Biochemist: What surface does the nanobody cover on this response regulator transcription factor from Slackia exigua?

The target, possibly one domain of the protein, is: MGEGRTLEARYNELAGEFKLTPREVEVMMYLYRGRTKAYIAETLFLTENTVRGHAKHLYAELDVHSRRDLLDLIDAVDTDSQRTDARSLRSEG

The starting nanobody is: EVQLVESGGGVVQPGGSLRLSCVASRITLKYKTVAWYRQTPGNQRDWLATILTEGFGLYADSVKGRFTVSRDNAKNTVYLQMNSLRPEDTALYYCRDDDTGYWGQGTLVTVSS

Predicted structure:
Amino acid sequence: MGEGRTLEARYNELAGEFKLTPREVEVMMYLYRGRTKAYIAETLFLTENTVRGHAKHLYAELDVHSRRDLLDLIDAVDTDSQRTDARSLRSEG
Amino acid sequence: EVQLVESGGGVVQPGGSLRLSCVASRITLKYKTVAWYRQTPGNQRDWLATILTEGFGLYADSVKGRFTVSRDNAKNTVYLQMNSLRPEDTALYYCRDDDTGYWGQGTLVTVSS
């Protein structure tokens, strides 16, 4: 099956390009999987307020304004051309 | 009190492999992200890889495909498996607990023929 990069490769690319912190990457991964911030807090042994802070910074660094925009950005890292588009699209992050 | 101790460094030929360990005392790494850095004389520390709490690894472009980060929570240890080593990988290697900012003392890796 013709496929783009693994989710792992996409997360790694975005983390490097946008200089995301490890905690922001973790929050991004769980949000992509459809987990709530409450679930993330419990799983990572953090408060919900701390998770919200990471999510806020994640959104700001990626220049996205909704979870849907975040998911679209992550999905756009699937090919070299889409990866280039994701990197050049300032409005997405 | 809190200590991170790197080990596993040594001398290896180009193309060889080494596995570094980072063992923590007085903190539990299970819920922490831990990073590996390296440093050559006169330069800043370069980030290489970070192991997330779920076990997912992030990698710098310079080491993707050659280095793998992993963790063993039962041993309170994080590993860096280094394959296909090159002379430019020669450096002092450090681990760091990203949440608290604690560093280890470093372990020297020398890649030479």

Structural biologist: It covers a mostly helical patch, from the target's E8, Y11 and N12, across P22, R23, V25, E26, M29 and Y30, to L44 and the loop residue F45. Numbering runs sequentially along each chain, not by an antibody scheme. All structures and binding verdicts here are computed, with no experiment behind them.

Biochemist: Taking that nanobody as the parent sequence, what does L52V/D99I do?

Structural biologist: It is predicted to bind far worse. In the parent, the binder's L52 in CDR2 rests on the target's P22, V25 and E26, while D99 in CDR3 forms a salt bridge with R23. Valine has less reach and isoleucine has no charge, so either could hurt. The mutant has no reliable pose to inspect.

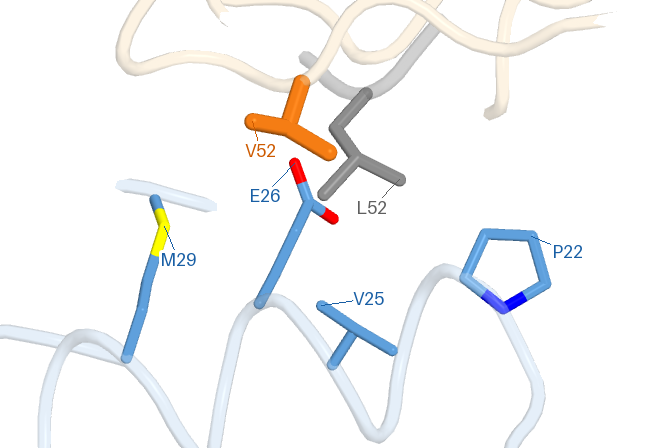
L52V near the target's P22, V25, E26 and M29, with the old side chain gray, the new one orange and target residues blue. Throughout, dashed lines are the polar contacts of just the one model drawn; the text goes by what most predictions agree on, which may be fewer bonds.

Biochemist: How about E54W/L58Y, both in CDR2?

Structural biologist: Predicted binding is much worse, with no dependable placement. The binder's E54 hydrogen-bonds to the target's Y30 and pairs with R33, and L58 lies against N12, A15 and V25. The rings remove that charge pair and may be too bulky, but their effects can't be separated.

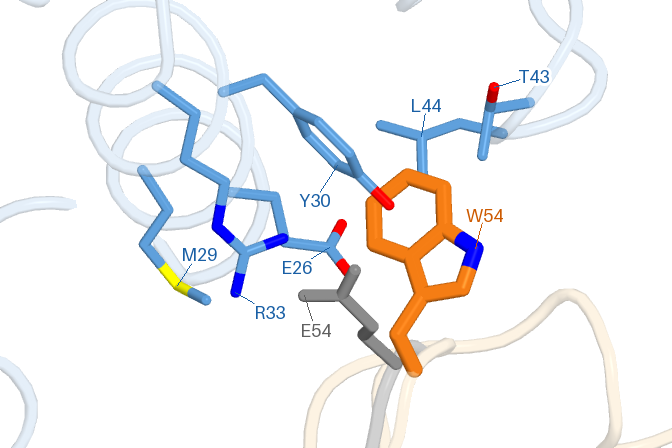
E54W laid onto the parent's pose, with the target's E26, M29, Y30 and R33.

Biochemist: And F56G/D99G?

Structural biologist: This mutant is expected to bind far worse and finds no convincing pose. The binder's F56 in CDR2 covers the target's E8, Y11 and M29. Two glycines remove both that cover and the side chain that pairs with R23, probably weakening opposite ends of the interface.

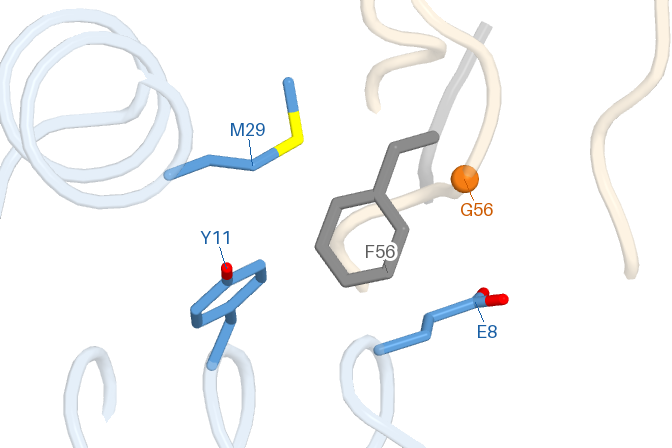
F56G with the target's E8, Y11 and M29.

Biochemist: What happens with E54M alone?

Structural biologist: It is predicted to bind better, and becomes the parent sequence. The binder gives up its polar links to the target's Y30 and R33, and methionine settles against E26, M29 and Y30. A flexible nonpolar chain seems to suit this spot, perhaps also because it removes a negative charge near the target's E26.

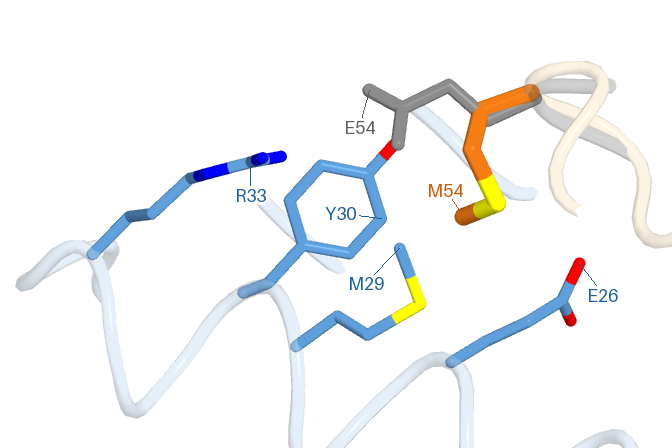
E54M with the target's E26, M29, Y30 and R33.

Biochemist: With M54 in place, what about F56G/L58D?

Structural biologist: The prediction is far worse binding, without a credible pose. The binder again loses the ring that covers the target's E8, Y11 and M29, and the leucine against N12 and V25 becomes an aspartate. Burying a charge beside valine is usually costly, though neither edit is isolated.

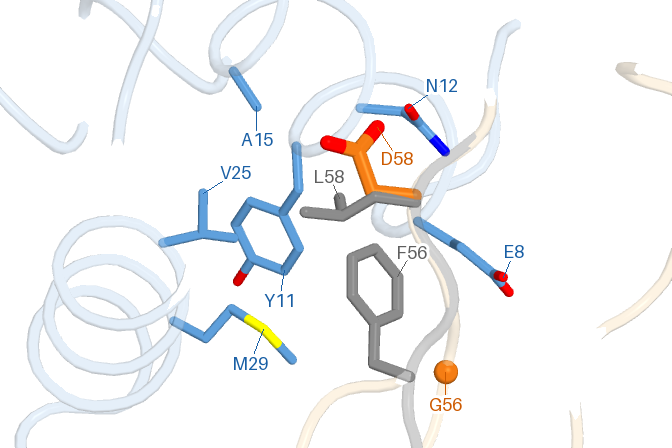
F56G/L58D laid onto the parent's pose, with the target's E8, Y11, N12, A15, V25 and M29.

Biochemist: What does G57A do in CDR2?

Structural biologist: It is modelled as binding far worse. Glycine and alanine both only graze the target's N12, although the binder's M54 loses contact with E26. Those contacts hardly explain so large a drop. The loop may need a backbone shape that glycine adopts more easily.

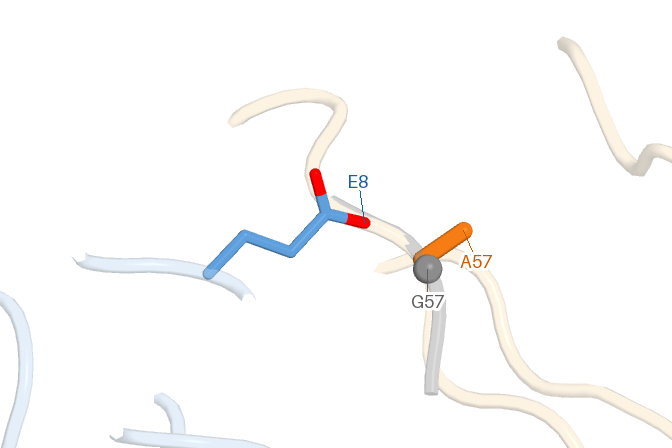
G57A with the target's E8.

Biochemist: And T53N, in the same loop?

Structural biologist: Computed binding is much worse. The binder's T53 hydrogen-bonds to the target's E26 through both backbone and side chain, and nestles against E26 and L44. Asparagine keeps the backbone bond and the L44 contact, but its side chain bonds to Y30 instead. The binder's M54 also shifts from E26 toward R33. I infer that the close fit around E26 is worth more than the new bond.

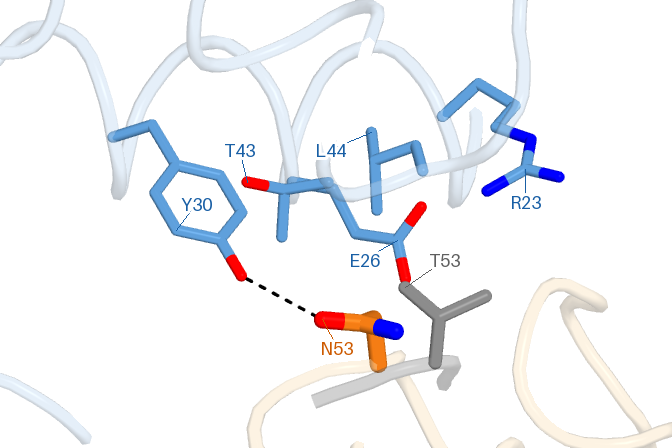
T53N with the target's R23, E26, Y30, T43 and L44.

Biochemist: What about M54E/D99N?

Structural biologist: It is predicted to bind far worse. The restored glutamate touches only the target's M29, and N99 trades the R23 salt bridge for a hydrogen bond to the backbone of L44. The binder's T33, L52 and T53 gain contacts, but its Y31 lets go of R23 and F45, and T33 leaves P22. Undoing E54M probably costs something, and losing the charge may let the binder slide.

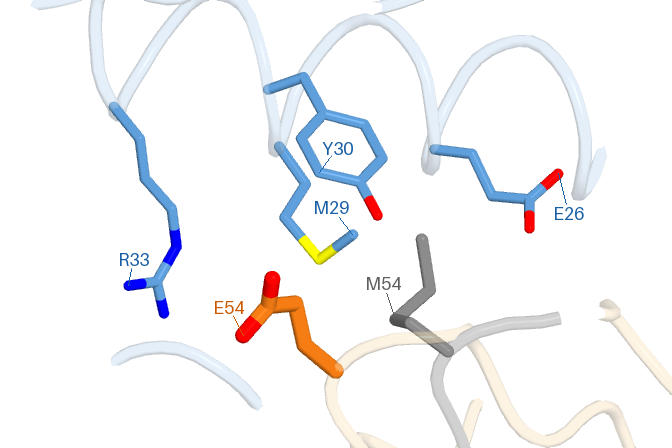
M54E with the target's E26, M29, Y30 and R33.

Biochemist: How does L52K fare?

Structural biologist: Far worse in predicted binding, with no trustworthy pose. This single edit shows that the binder's position 52 is sensitive. Lysine might seem a partner for the target's E26, but leucine also sits on the nonpolar P22 and V25, where a charge would probably be poorly solvated.

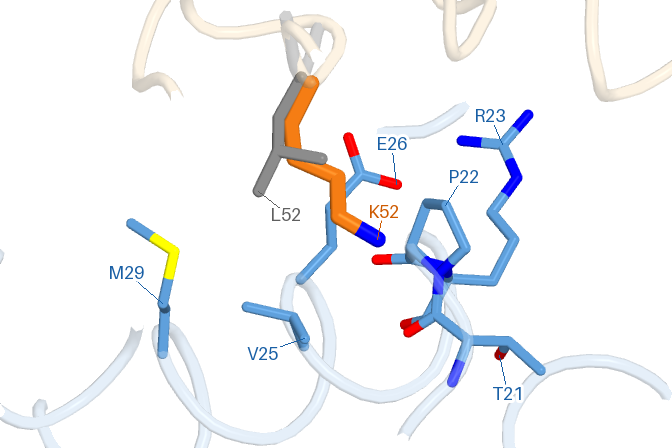
L52K laid onto the parent's pose, with the target's P22, R23, V25 and E26.

Biochemist: And L52Y/Y59T, both in CDR2?

Structural biologist: That pair is also expected to bind far worse, and can't be placed with confidence. Tyrosine may crowd the target's P22, V25 and E26, where leucine fits. The binder's Y59 bonds to N12 through its backbone, which threonine could do in principle, but a branched side chain might alter the local shape.

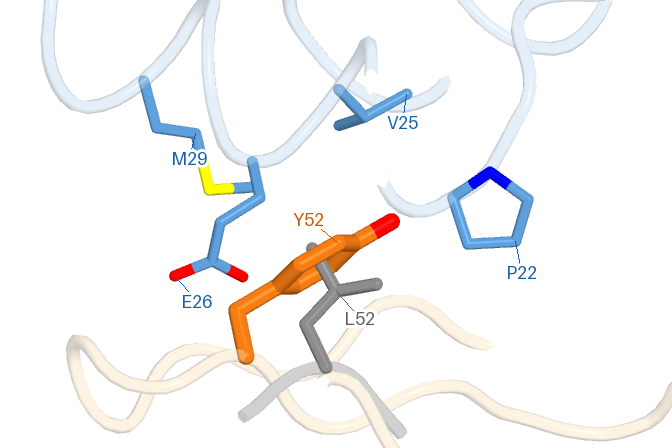
L52Y with the target's P22, V25, E26 and M29.

Biochemist: What does T33M do in CDR1?

Structural biologist: It makes predicted binding far worse. Threonine touches just the target's P22, whereas methionine reaches R23 and E26 too, and the binder's L52 and L58 pick up contacts. However, the binder's Y31 loses its backbone bond to R23, and M54 comes off E26. The extra bulk seems to displace more useful interactions.

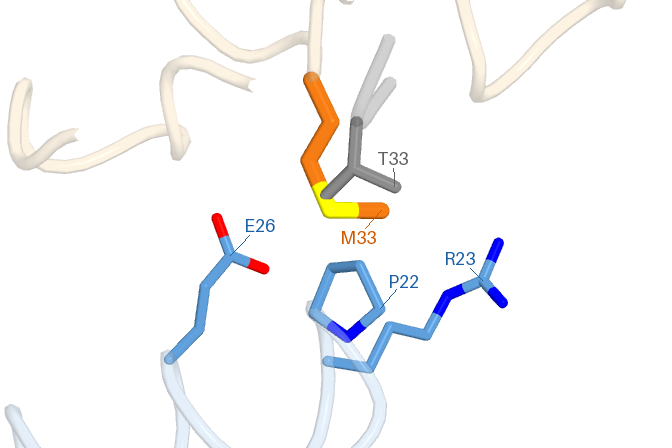
T33M with the target's P22, R23 and E26.

Biochemist: How about F56M/D99E?

Structural biologist: This mutant is predicted to bind better, so both edits join E54M in the parent sequence. The partners stay the same: the binder's M56 lies on the target's E8, Y11 and M29, and E99 pairs with R23. Methionine may mould to the surface more readily, or the longer acid may reach more comfortably. The contacts don't say which matters.

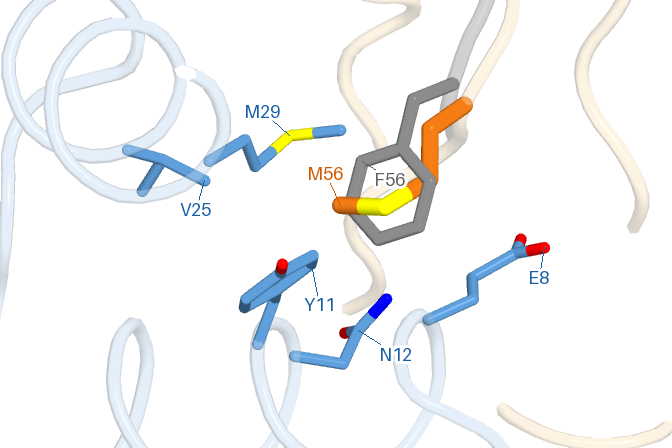
F56M with the target's E8, Y11, N12, V25 and M29.

Biochemist: What happens with G57D?

Structural biologist: Modelled binding is far worse, and no reliable pose emerges. In this parent, the binder's G57 makes a backbone hydrogen bond to the target's N12. Aspartate could be repelled by the nearby E8, but neutral alanine fares badly too, so a need for glycine's flexibility or small size is the likelier reason.

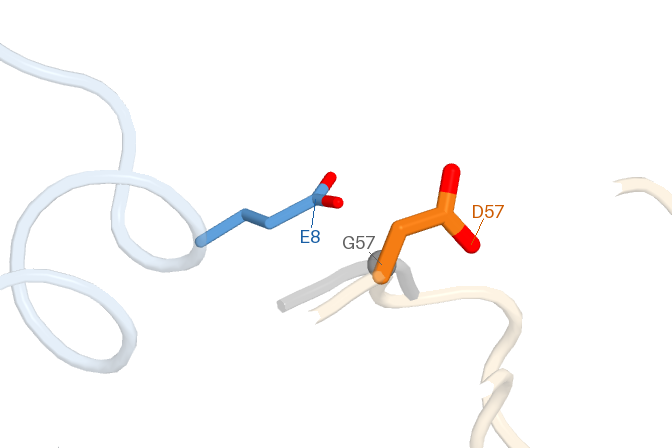
G57D with the target's E8.

Biochemist: And T50S/Y59T, in CDR2?

Structural biologist: It is predicted to bind much worse, with its placement uncertain. The binder's T50 leans on the target's P22, and serine lacks the methyl group that may supply that contact. Y59 now only brushes N12, so any cost of replacing it could come from lost support within the nanobody.

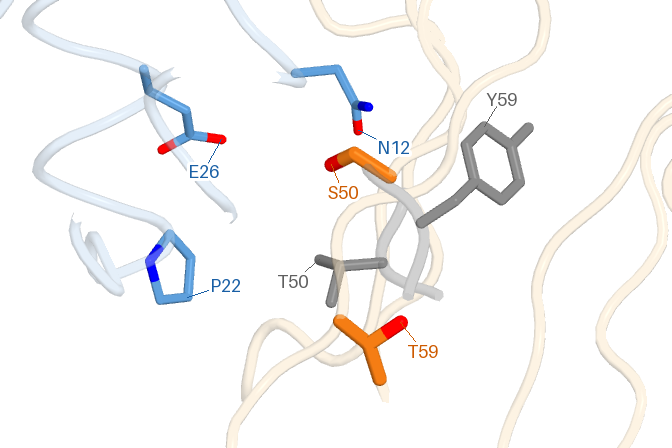
T50S/Y59T with the target's N12, P22 and E26.

Biochemist: What about Y31F/K32S in CDR1?

Structural biologist: Predicted binding is better, and both edits enter the parent sequence. The binder's F31 keeps the backbone bond to the target's R23 and the contact with F45, and adds L44. Dropping the hydroxyl plausibly suits that greasy corner. Neither lysine nor serine at 32 touches the target consistently, but an indirect contribution remains possible.

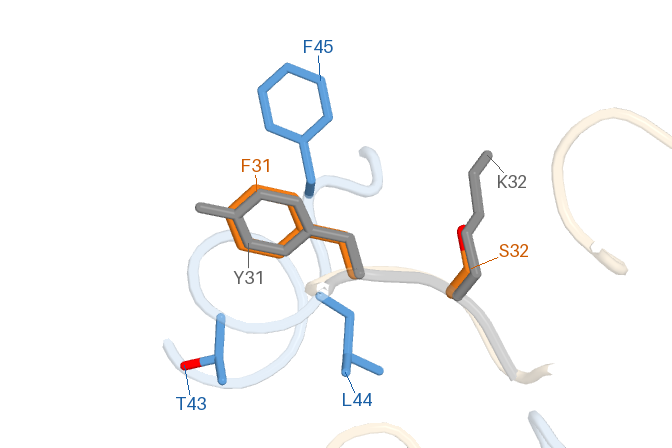
Y31F/K32S with the target's T43, L44 and F45.

Biochemist: How does M56L/E99V compare?

Structural biologist: It is expected to bind worse. The binder's L56 still meets the target's E8, Y11 and M29, but V99 scarcely reaches R23. The missing salt bridge is the likeliest cause, although leucine may also fit less well.

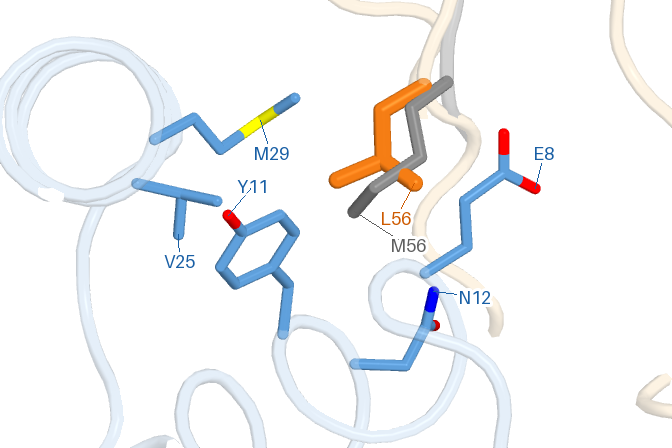
M56L with the target's E8, Y11, N12, V25 and M29.

Biochemist: And D98S/E99Y in CDR3?

Structural biologist: The prediction is far worse binding. The binder's D98 only skims the target's P22, and serine makes no lasting contact. Y99 abandons R23, bonding to the backbone of F45 and resting on L46. Those contacts apparently don't make up for the lost acids.

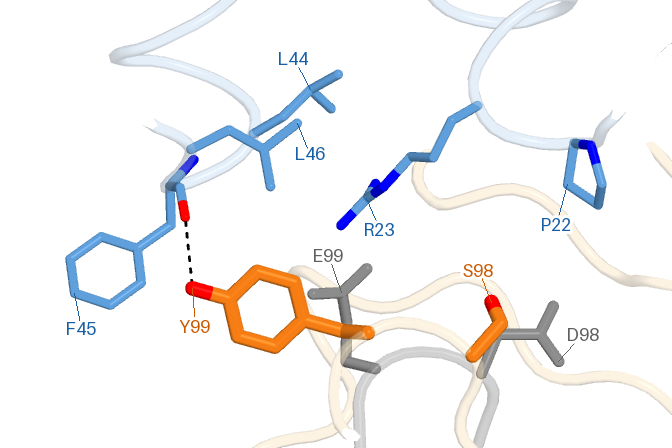
D98S/E99Y with the target's P22, R23, L44, F45 and L46.

Biochemist: What does T50S/Y59G do?

Structural biologist: It is predicted to bind far worse and has no dependable pose. The binder's contact with the target's P22 is again trimmed, and glycine at 59, which sits by N12, may loosen the backbone. Both mutants carrying T50S also replace Y59, so the blame stays unassigned.

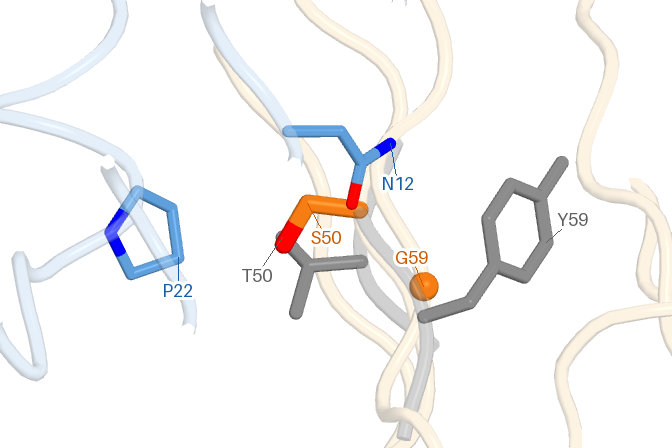
T50S/Y59G with the target's N12 and P22.

Biochemist: Which design comes out best overall?

Structural biologist: The one carrying Y31F/K32S/E54M/F56M/D99E. It has a confidently modelled interface and is predicted to bind far better than the starting nanobody.

Its sequence is: EVQLVESGGGVVQPGGSLRLSCVASRITLKFSTVAWYRQTPGNQRDWLATILTMGMGLYADSVKGRFTVSRDNAKNTVYLQMNSLRPEDTALYYCRDDETGYWGQGTLVTVSS

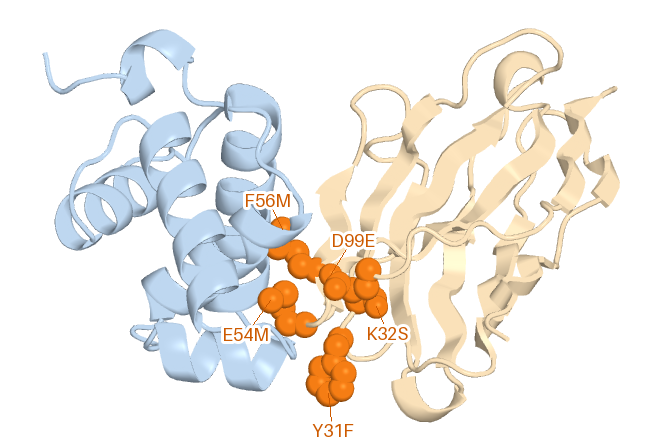
The final complex, with the target pale blue, the binder pale orange and side chains that differ from the start as orange spheres.

Biochemist: So what does this target want from a binder?

Structural biologist: The predictions favor a snug CDR2 with support from the other two loops. At the centre, the binder's L52 covers the target's P22, V25 and E26, T53 hydrogen-bonds to E26, and the small T33 and T50 flank P22. Nonpolar side chains extend the interface: M54 over the target's M29 and Y30, M56 over Y11 and M29, L58 on V25, and F31 against L44 and F45. They also favor glycine at the binder's 57 and an acid at 99 facing the target's R23.

Single edits argue against lysine at the binder's 52, asparagine at 53, methionine at 33, and alanine or aspartate at 57. The cases for F31, M56 and the acid at 99, and for leaving T50, L58 and Y59 alone, rest on combined edits and are less certain. Avoid adding contacts that disturb the hold on the target's R23 and E26, since those trades are predicted to bind worse.